Engineer: The target is the NUDIX domain-containing protein from Streptococcus, and the binder is an 86-residue minibinder.
Target sequence: MKQRNMTSIYLRYQNKILMLYREGSRVANHLWISSAGGHMENEELNDAQSCILRELEEELHLKVEDLVNFQMKYVTLRHTNDEIRVIYYFFAEVADLVEIVSNEGKLQWFSLEEINDLPMPIIAKKMLEHYIAVGQFDSQLYAGIMKNQDMTVSPLL
Starting binder sequence: SDSESRMKFLSKLVKVFSKINTDKEKEIISILNKLYKAIKSPKDEDDVIVDGAMKLLKIAEEMPDSKEVEEVLNVLHQLIDDVYAR

Here is the predicted structure of the unmutated complex.
Amino acid sequence: MKQRNMTSIYLRYQNKILMLYREGSRVANHLWISSAGGHMENEELNDAQSCILRELEEELHLKVEDLVNFQMKYVTLRHTNDEIRVIYYFFAEVADLVEIVSNEGKLQWFSLEEINDLPMPIIAKKMLEHYIAVGQFDSQLYAGIMKNQDMTVSPLL
Amino acid sequence: SDSESRMKFLSKLVKVFSKINTDKEKEIISILNKLYKAIKSPKDEDDVIVDGAMKLLKIAEEMPDSKEVEEVLNVLHQLIDDVYAR
């Protein structure tokens, strides 16, 4: 059985989340995704934090010192086609002194109310629904298990 | 590995759609053929794959509820998520 490990981060400013609409020949121009993220490299497989900080610097040119309240909030799992997909979801806040540009596409700030209407991959959609309703108000780490189109969310502690 | 995984999703879609009685059969077959070509292409055709999958998703969402339609919806969402995973 194969495992694919990815990290993802959503940047916050006040009541908004920074979303990416990817551009380029490989990307689909139909859906909004996280501010930054990517696959974990072999040396990062036990260190999701190093992975997302690397992706953040490469894609957005931000360092951990530019962030406030940087934390992992969700670890999601999906089993499909004899493969397990693991996504480590991080959240952090930025100060308004930083202008952010992505080398991966167009970035845009959305209010939490606007997120519900954005076209996005269903796993991220289900995670964000829980975050907006519950997870943003605590420091809890959650596990999310995808089955079909639904996510079961449980505290990891 | 991307092409292999995506071909597994396509094979499931073909199998389950073949069990569904619908007046949109020609449209579904046309989209499935486009998906096949895009998945097999040596070029990056991710936008074609997502566009085709989203069209099939819209068609399936309009169908009467059934076990087969629910399976199609699940596989389509998995294919879309596969394209956005990197």
Every structure and binding effect we discuss is a computed prediction, not a laboratory measurement.

Engineer: The first step joins two mutations, D51L + D81G. Asp51, on the binder's helix 3, rests against the target's His30. Asp81, on helix 4, forms a salt bridge with the target's Arg78. How does the pair compare with the baseline, which for now is the starting design?

Analyst: It probably underperforms the baseline, so the start stays in place. Neither Leu51 nor Gly81 is placed reliably enough to describe new contacts. Glycine has no charge to offer Arg78, which may contribute, but the two mutations aren't separated here.

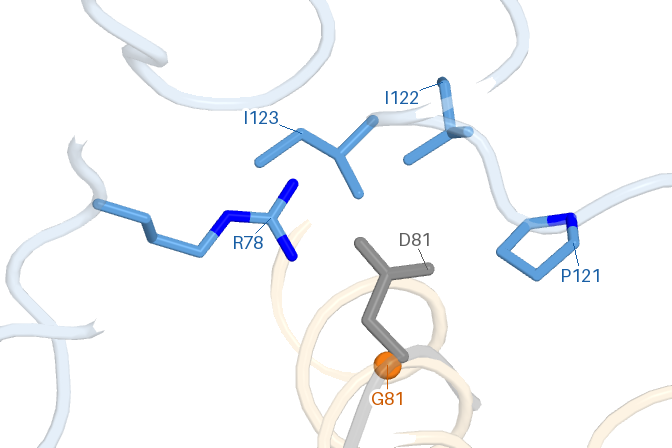
Close-up of D81G laid onto the earlier design's pose, with the old side chain gray, the new residue orange, and the target's Arg78, Pro121, Ile122 and Ile123 blue. The close-ups each come from a single predicted structure, whose polar contacts are dashed; the text goes by what most predictions agree on, which may be fewer bonds.

Engineer: Next is L73K, on helix 4. Leu73 only grazes the target's Gln149. Does the mutation strengthen, weaken or preserve binding?

Analyst: Strengthens, by this estimate, and L73K joins the baseline. Lys73 still only grazes Gln149. Elsewhere, the binder's Ser5 gains a hydrogen bond to the target's Asn81, and Asp46 and Asp47 gain backbone-to-backbone hydrogen bonds with Arg26. Nothing at position 73 itself clearly explains the gain.

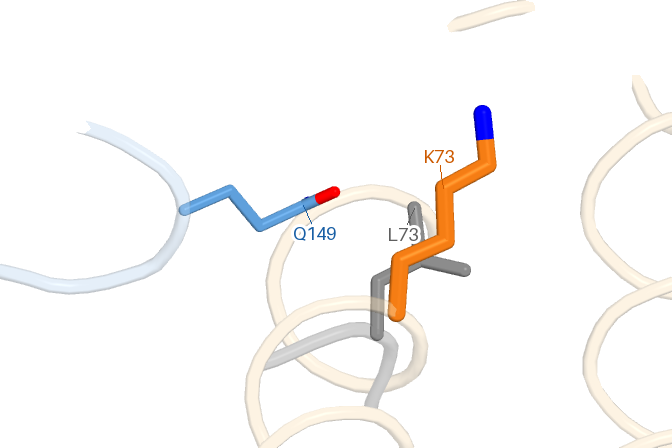
Close-up of L73K beside the target's Gln149.

Engineer: Now D81G + R86G. In the baseline, Asp81 pairs with the target's Arg78 and its side chain also hydrogen-bonds to the backbone of Ile122. Arg86, in the C-terminal tail, sits near the target's Arg22, a like charge. Does this variant bind more tightly or more loosely?

Analyst: Much more loosely, according to the prediction, and the baseline is unchanged. The model gives no dependable contacts for either glycine. Losing the acid that faces Arg78 is a plausible cause, but the loss of Arg86 could matter too, and this step can't divide the blame.

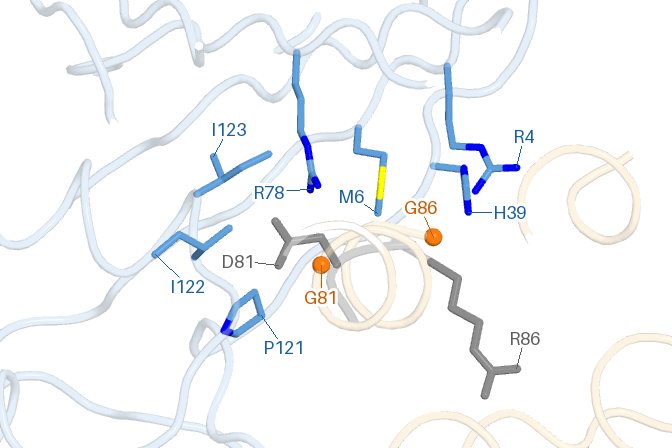
Close-up of D81G and R86G, with the target's Arg4, Met6, His39, Arg78, Pro121, Ile122 and Ile123.

Engineer: What about D81E, alone at that same helix 4 position? Asp81 still has its salt bridge to Arg78 and its hydrogen bond to the backbone of Ile122. How does it compare?

Analyst: It probably outperforms the baseline, and D81E is carried forward. Glu81 keeps the salt bridge with Arg78 and now lies against the target's Ile123, though the hydrogen bond to Ile122 is gone. Lys43 also gains contact with Arg26, while Met54 loses His30. The likely reason is that glutamate keeps the negative charge on a longer side chain.

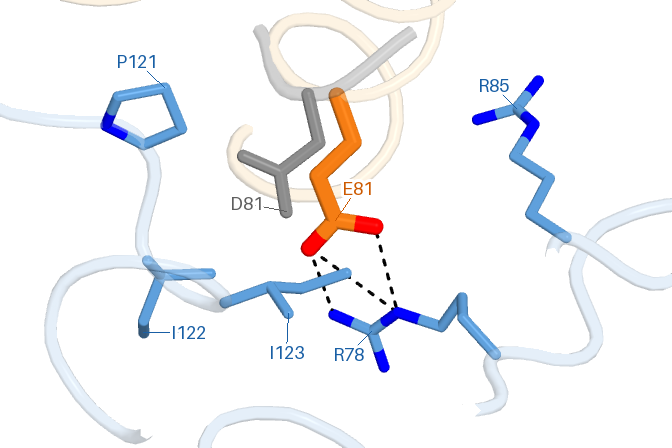
Close-up of D81E near the target's Arg78, Arg85, Pro121, Ile122 and Ile123.

Engineer: V83A trims a helix 4 side chain that has only slight contact with the target's Ala28. Stronger, weaker or unchanged?

Analyst: Much weaker, by this estimate, so the baseline holds. Ala83 makes no lasting contact of its own. Neighboring Tyr84 loses Ala28 and Pro121, and Lys43 loses Arg26, while the backbone of Glu81 gains a hydrogen bond to Arg85. The direct loss is too small to account for the drop; the lost contacts at Tyr84 may be part of it.

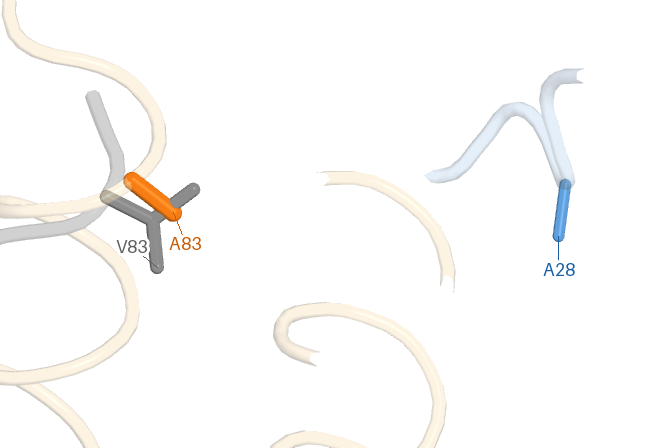
Close-up of V83A beside the target's Ala28.

Engineer: Then N74R, also on helix 4. Asn74 hydrogen-bonds to the target's Asn148 and Gln149 and lies against Asn148. Would arginine there bind more tightly or more loosely?

Analyst: Far more loosely than the baseline, the model expects, and the baseline stays. Arg74 has no trustworthy placement, so its contacts can't be listed. Arginine is much larger than asparagine and charged, which may not suit this spot.

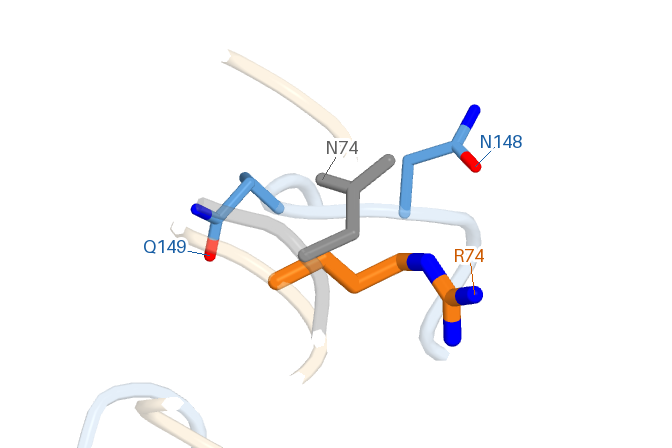
Close-up of N74R with the target's Asn148 and Gln149.

Engineer: D47L moves to helix 3, where Asp47 rests against the target's Arg26. How does leucine fare?

Analyst: It probably underperforms the baseline, which is kept. Leu47 only skims Arg26, and Lys43 loses its contact with that same arginine. Leucine gives up a negative charge next to a positive residue, a reasonable explanation for the loss.

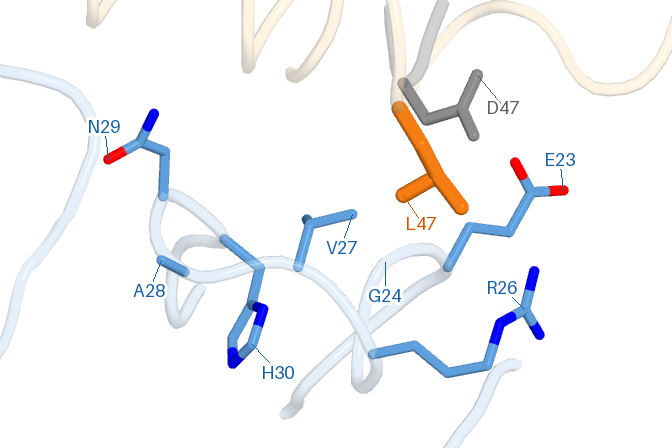
Close-up of D47L among the target's Glu23, Gly24, Arg26, Val27, Ala28, Asn29 and His30.

Engineer: H77Y returns to helix 4. His77 nestles against the target's Ile122 and Gln149 and hydrogen-bonds to Gln149. Does tyrosine strengthen, weaken or preserve binding?

Analyst: Weakens it greatly, by this estimate, and the baseline doesn't move. Tyr77 isn't modelled with enough certainty to name its contacts. Tyrosine is aromatic like histidine but bulkier, so size may be the problem.

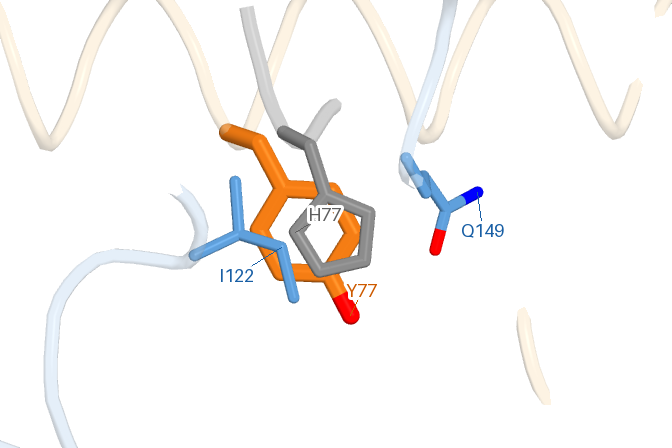
Close-up of H77Y with the target's Ile122 and Gln149.

Engineer: Y84E is near the end of helix 4. Tyr84 covers the target's Ala28, Leu31, Ile33 and Pro121, and its side chain hydrogen-bonds to the backbone of Leu31. Is the glutamate version a tighter or looser binder?

Analyst: Far looser than the baseline, as predicted, so Tyr84 stays. Glu84 forms a salt bridge with the target's Arg22 and still touches Leu31, but its other contacts disappear, and Lys43 loses Arg26. The new charge pair seems not to repay the loss of a large aromatic ring from a mostly hydrophobic patch.

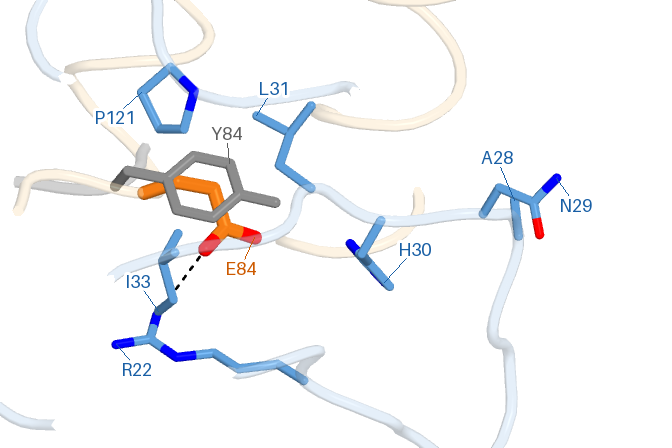
Close-up of Y84E with the target's Arg22, Ala28, Asn29, His30, Leu31, Ile33 and Pro121.

Engineer: K12Q + E81A pairs helix 1 with helix 4. Lys12 hydrogen-bonds to the target's Asn81; Glu81 has its salt bridge to Arg78 and its contact with Ile123. How does the pair rate?

Analyst: It probably falls far short of the baseline, which remains. Neither new residue has a reliable position. Alanine can't pair with Arg78, a likely part of the loss, though K12Q comes along with it and its share is unknown.

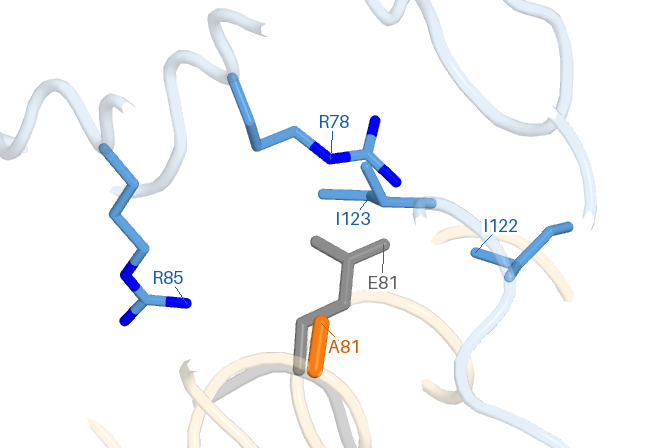
Close-up of E81A laid onto the earlier design's pose, with the target's Arg78, Arg85, Ile122 and Ile123.

Engineer: N74Y puts an aromatic ring where Asn74 hydrogen-bonds to Asn148 and Gln149. Stronger, weaker or the same?

Analyst: Much weaker, by this estimate; Asn74 is retained. The model settles on no clear contacts for Tyr74. As with arginine, the replacement is far bulkier than asparagine, so crowding is a fair guess.

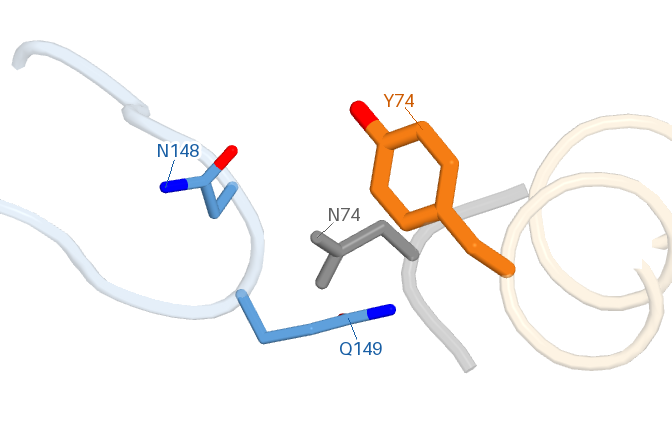
Close-up of N74Y with the target's Asn148 and Gln149.

Engineer: Y84N tries a small polar side chain in place of Tyr84, which still covers Ala28, Leu31, Ile33 and Pro121 and bonds to the backbone of Leu31. Tighter or looser?

Analyst: Much looser than the baseline, the prediction says, and the baseline stands. Asn84 has no dependable contacts. Asparagine lacks the tyrosine's broad aromatic surface, which probably hurts beside these hydrophobic residues.

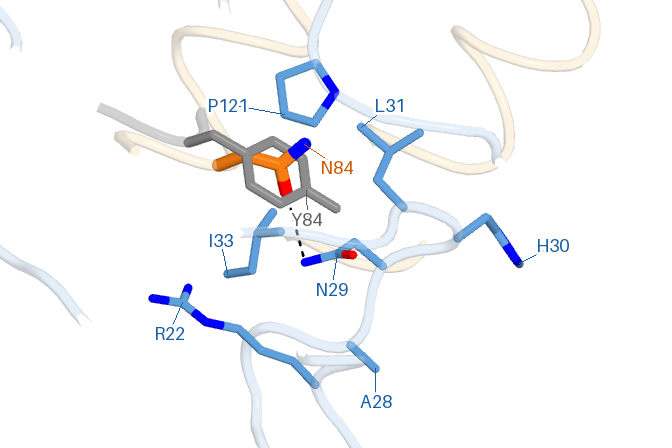
Close-up of Y84N with the target's Arg22, Ala28, Asn29, His30, Leu31, Ile33 and Pro121.

Engineer: N74E + V83G changes two helix 4 positions: Asn74, with its hydrogen bonds to Asn148 and Gln149, and Val83, with its light touch on Ala28. How does the double variant compare?

Analyst: It probably underperforms the baseline by a wide margin, and neither mutation is kept. Glu74 still lies against Asn148 but loses both hydrogen bonds, and Gly83 just reaches Arg22. Asp47 and Asp51 gain Val27, and Arg86 gains a hydrogen bond to the backbone of Ser34, yet Lys43 loses Arg26, Val50 loses His30 and Glu70 loses Gln149. The missing hydrogen bonds at 74 may matter, but the mutations can't be told apart.

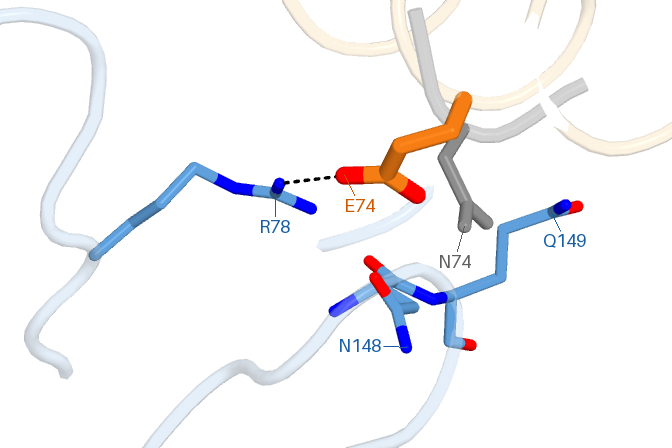
Close-up of N74E with the target's Arg78, Asn148 and Gln149.

Engineer: D44Y + E81V comes next. Asp44, in the loop before helix 3, brushes the target's Arg26; Glu81 pairs with Arg78 and touches Ile123. Does this strengthen, weaken or preserve binding?

Analyst: Weakens it severely, by this estimate, so the baseline is untouched. The binder is modelled in a different pose, with Val81 against the target's Val75, Leu77, Ala143 and Leu156 and no lasting contact from Tyr44. Valine can't form the charge pair with Arg78, which may help explain the shift, though D44Y could also contribute.

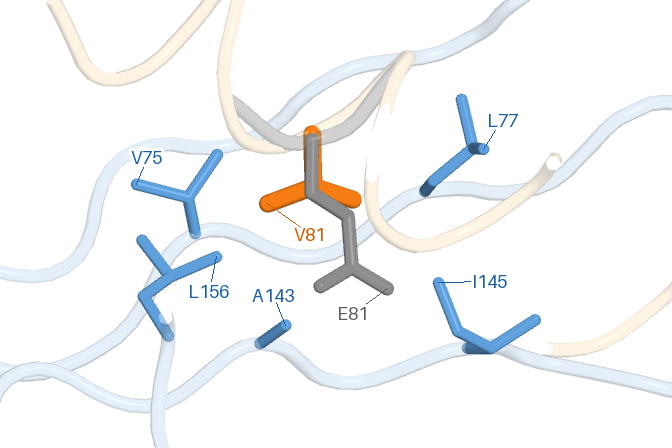
Close-up of E81V, with the old binder laid onto the new pose and the target's Val75, Leu77, Ala143, Ile145 and Leu156.

Engineer: N74Q is a gentler change, since glutamine carries the same amide group as Asn74, which bonds to Asn148 and Gln149. Tighter, looser or neither?

Analyst: Much looser, the model predicts, and asparagine stays in the baseline. Gln74 can't be placed with confidence. Because the chemistry is so similar, the extra length is the likeliest culprit.

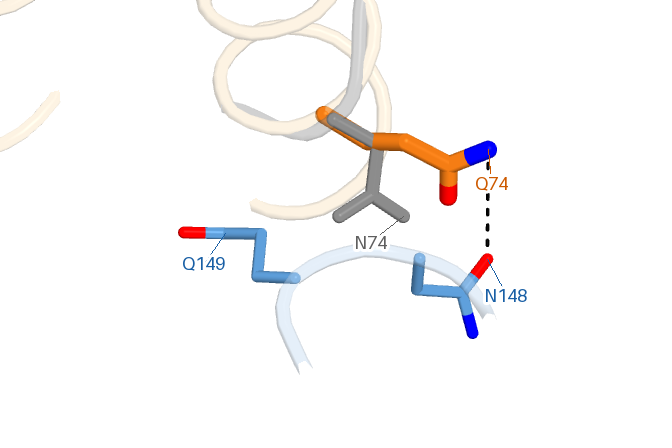
Close-up of N74Q with the target's Asn148 and Gln149.

Engineer: V48I + Q78E pairs helix 3 with helix 4. Val48 has no lasting contact with the target, while Gln78 hydrogen-bonds to the target's Thr80. How does the pair do?

Analyst: It probably outperforms the baseline by a wide margin, and both mutations are carried forward. Glu78 keeps the bond to Thr80 and adds a salt bridge with Arg78; Ile48 now lies against Arg26. Val50 trades His30 for Leu31, Asp51 reaches Val27 and Glu81 lies along Arg78, while Lys43 loses Arg26 and Tyr84 loses Ala28. A second acid facing Arg78 is a likely help, but the share due to V48I is unknown.

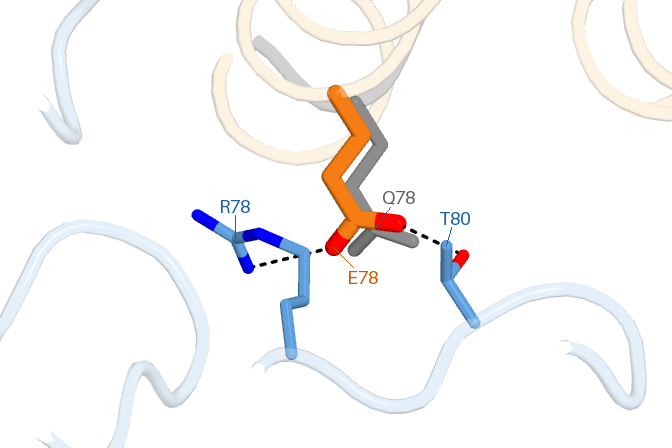
Close-up of Q78E with the target's Arg78 and Thr80.

Engineer: H77S shrinks His77, which lies against Ile122 and Gln149 and hydrogen-bonds to Gln149. What is the estimate?

Analyst: Much weaker binding, by this estimate, so His77 remains. Ser77 keeps the hydrogen bond to Gln149 but no longer reaches Ile122. Glu78 gains contact with Thr80 and Tyr84 with Ile33, while Val50 loses Leu31, Glu70 loses its hydrogen bond to Gln149, and Glu81 no longer lies along Arg78. Serine is probably too small to fill histidine's place.

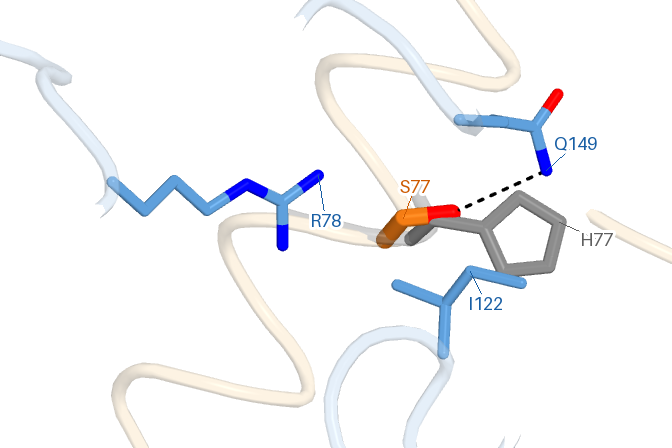
Close-up of H77S with the target's Arg78, Ile122 and Gln149.

Engineer: A85F enlarges a residue in the C-terminal tail. Ala85 lightly touches the target's Met6, Ile87, Pro121 and Ile123. Does phenylalanine make a tighter or looser binder?

Analyst: Looser than the baseline, as predicted, and Ala85 stays. Phe85 does press against all four residues, and the backbones of Phe85 and Arg86 both gain hydrogen bonds to His39. Tyr84 also regains its bond to the backbone of Leu31. But Arg86 loses its backbone hydrogen bond to Ser8 and its contact with Ile33, and Val50 loses Leu31. The bulky ring may disturb the tail more than its own contacts repay.

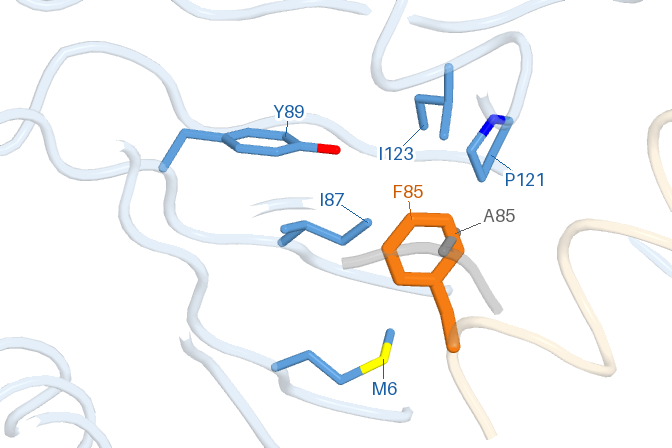
Close-up of A85F with the target's Met6, Ile87, Tyr89, Pro121 and Ile123.

Engineer: Which design leads, then?

Analyst: The one carrying L73K, D81E, V48I and Q78E, predicted to bind far better than the start.
Leading binder sequence: SDSESRMKFLSKLVKVFSKINTDKEKEIISILNKLYKAIKSPKDEDDIIVDGAMKLLKIAEEMPDSKEVEEVKNVLHELIEDVYAR

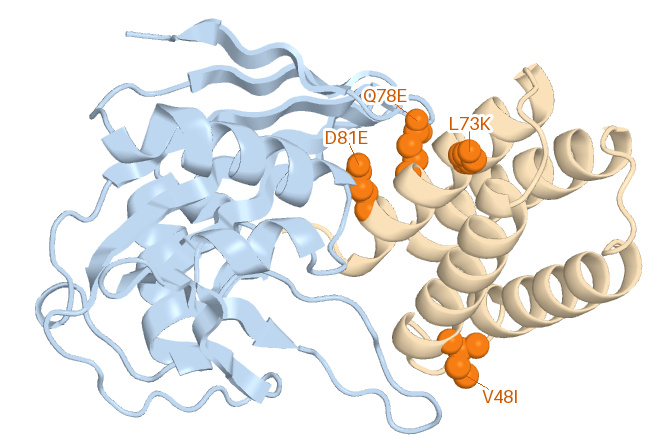
The whole complex, with the target pale blue, the binder pale orange, and the side chains that differ from the start as orange spheres.

Engineer: What does this target want from a binder?

Analyst: The predictions favor helix 4 as the core of the interface. Facing Arg78, position 81 wants an acid: glutamate is favored over aspartate, and every variant without an acid there fares worse, though always alongside another mutation. Glutamate at 78 looks like a useful partner, with the caveat that it arrives with V48I.

Position 74 wants asparagine. Arginine, tyrosine and even glutamine are each predicted to cost a lot, as is glutamate alongside V83G. Position 77 wants histidine, since both larger tyrosine and smaller serine do poorly. Position 84 wants tyrosine's aromatic bulk against Leu31 and its neighbors; glutamate and asparagine both fall well short. Val83 is worth keeping despite its slight contact, and Ala85 is better left small.

On helix 3, an acid at 47 suits the target's Arg26 better than leucine does. Lysine at 73 is favored, for reasons the contacts leave open. Above all, avoid removing negative charge near the target's arginines, and avoid resizing side chains that already fit closely.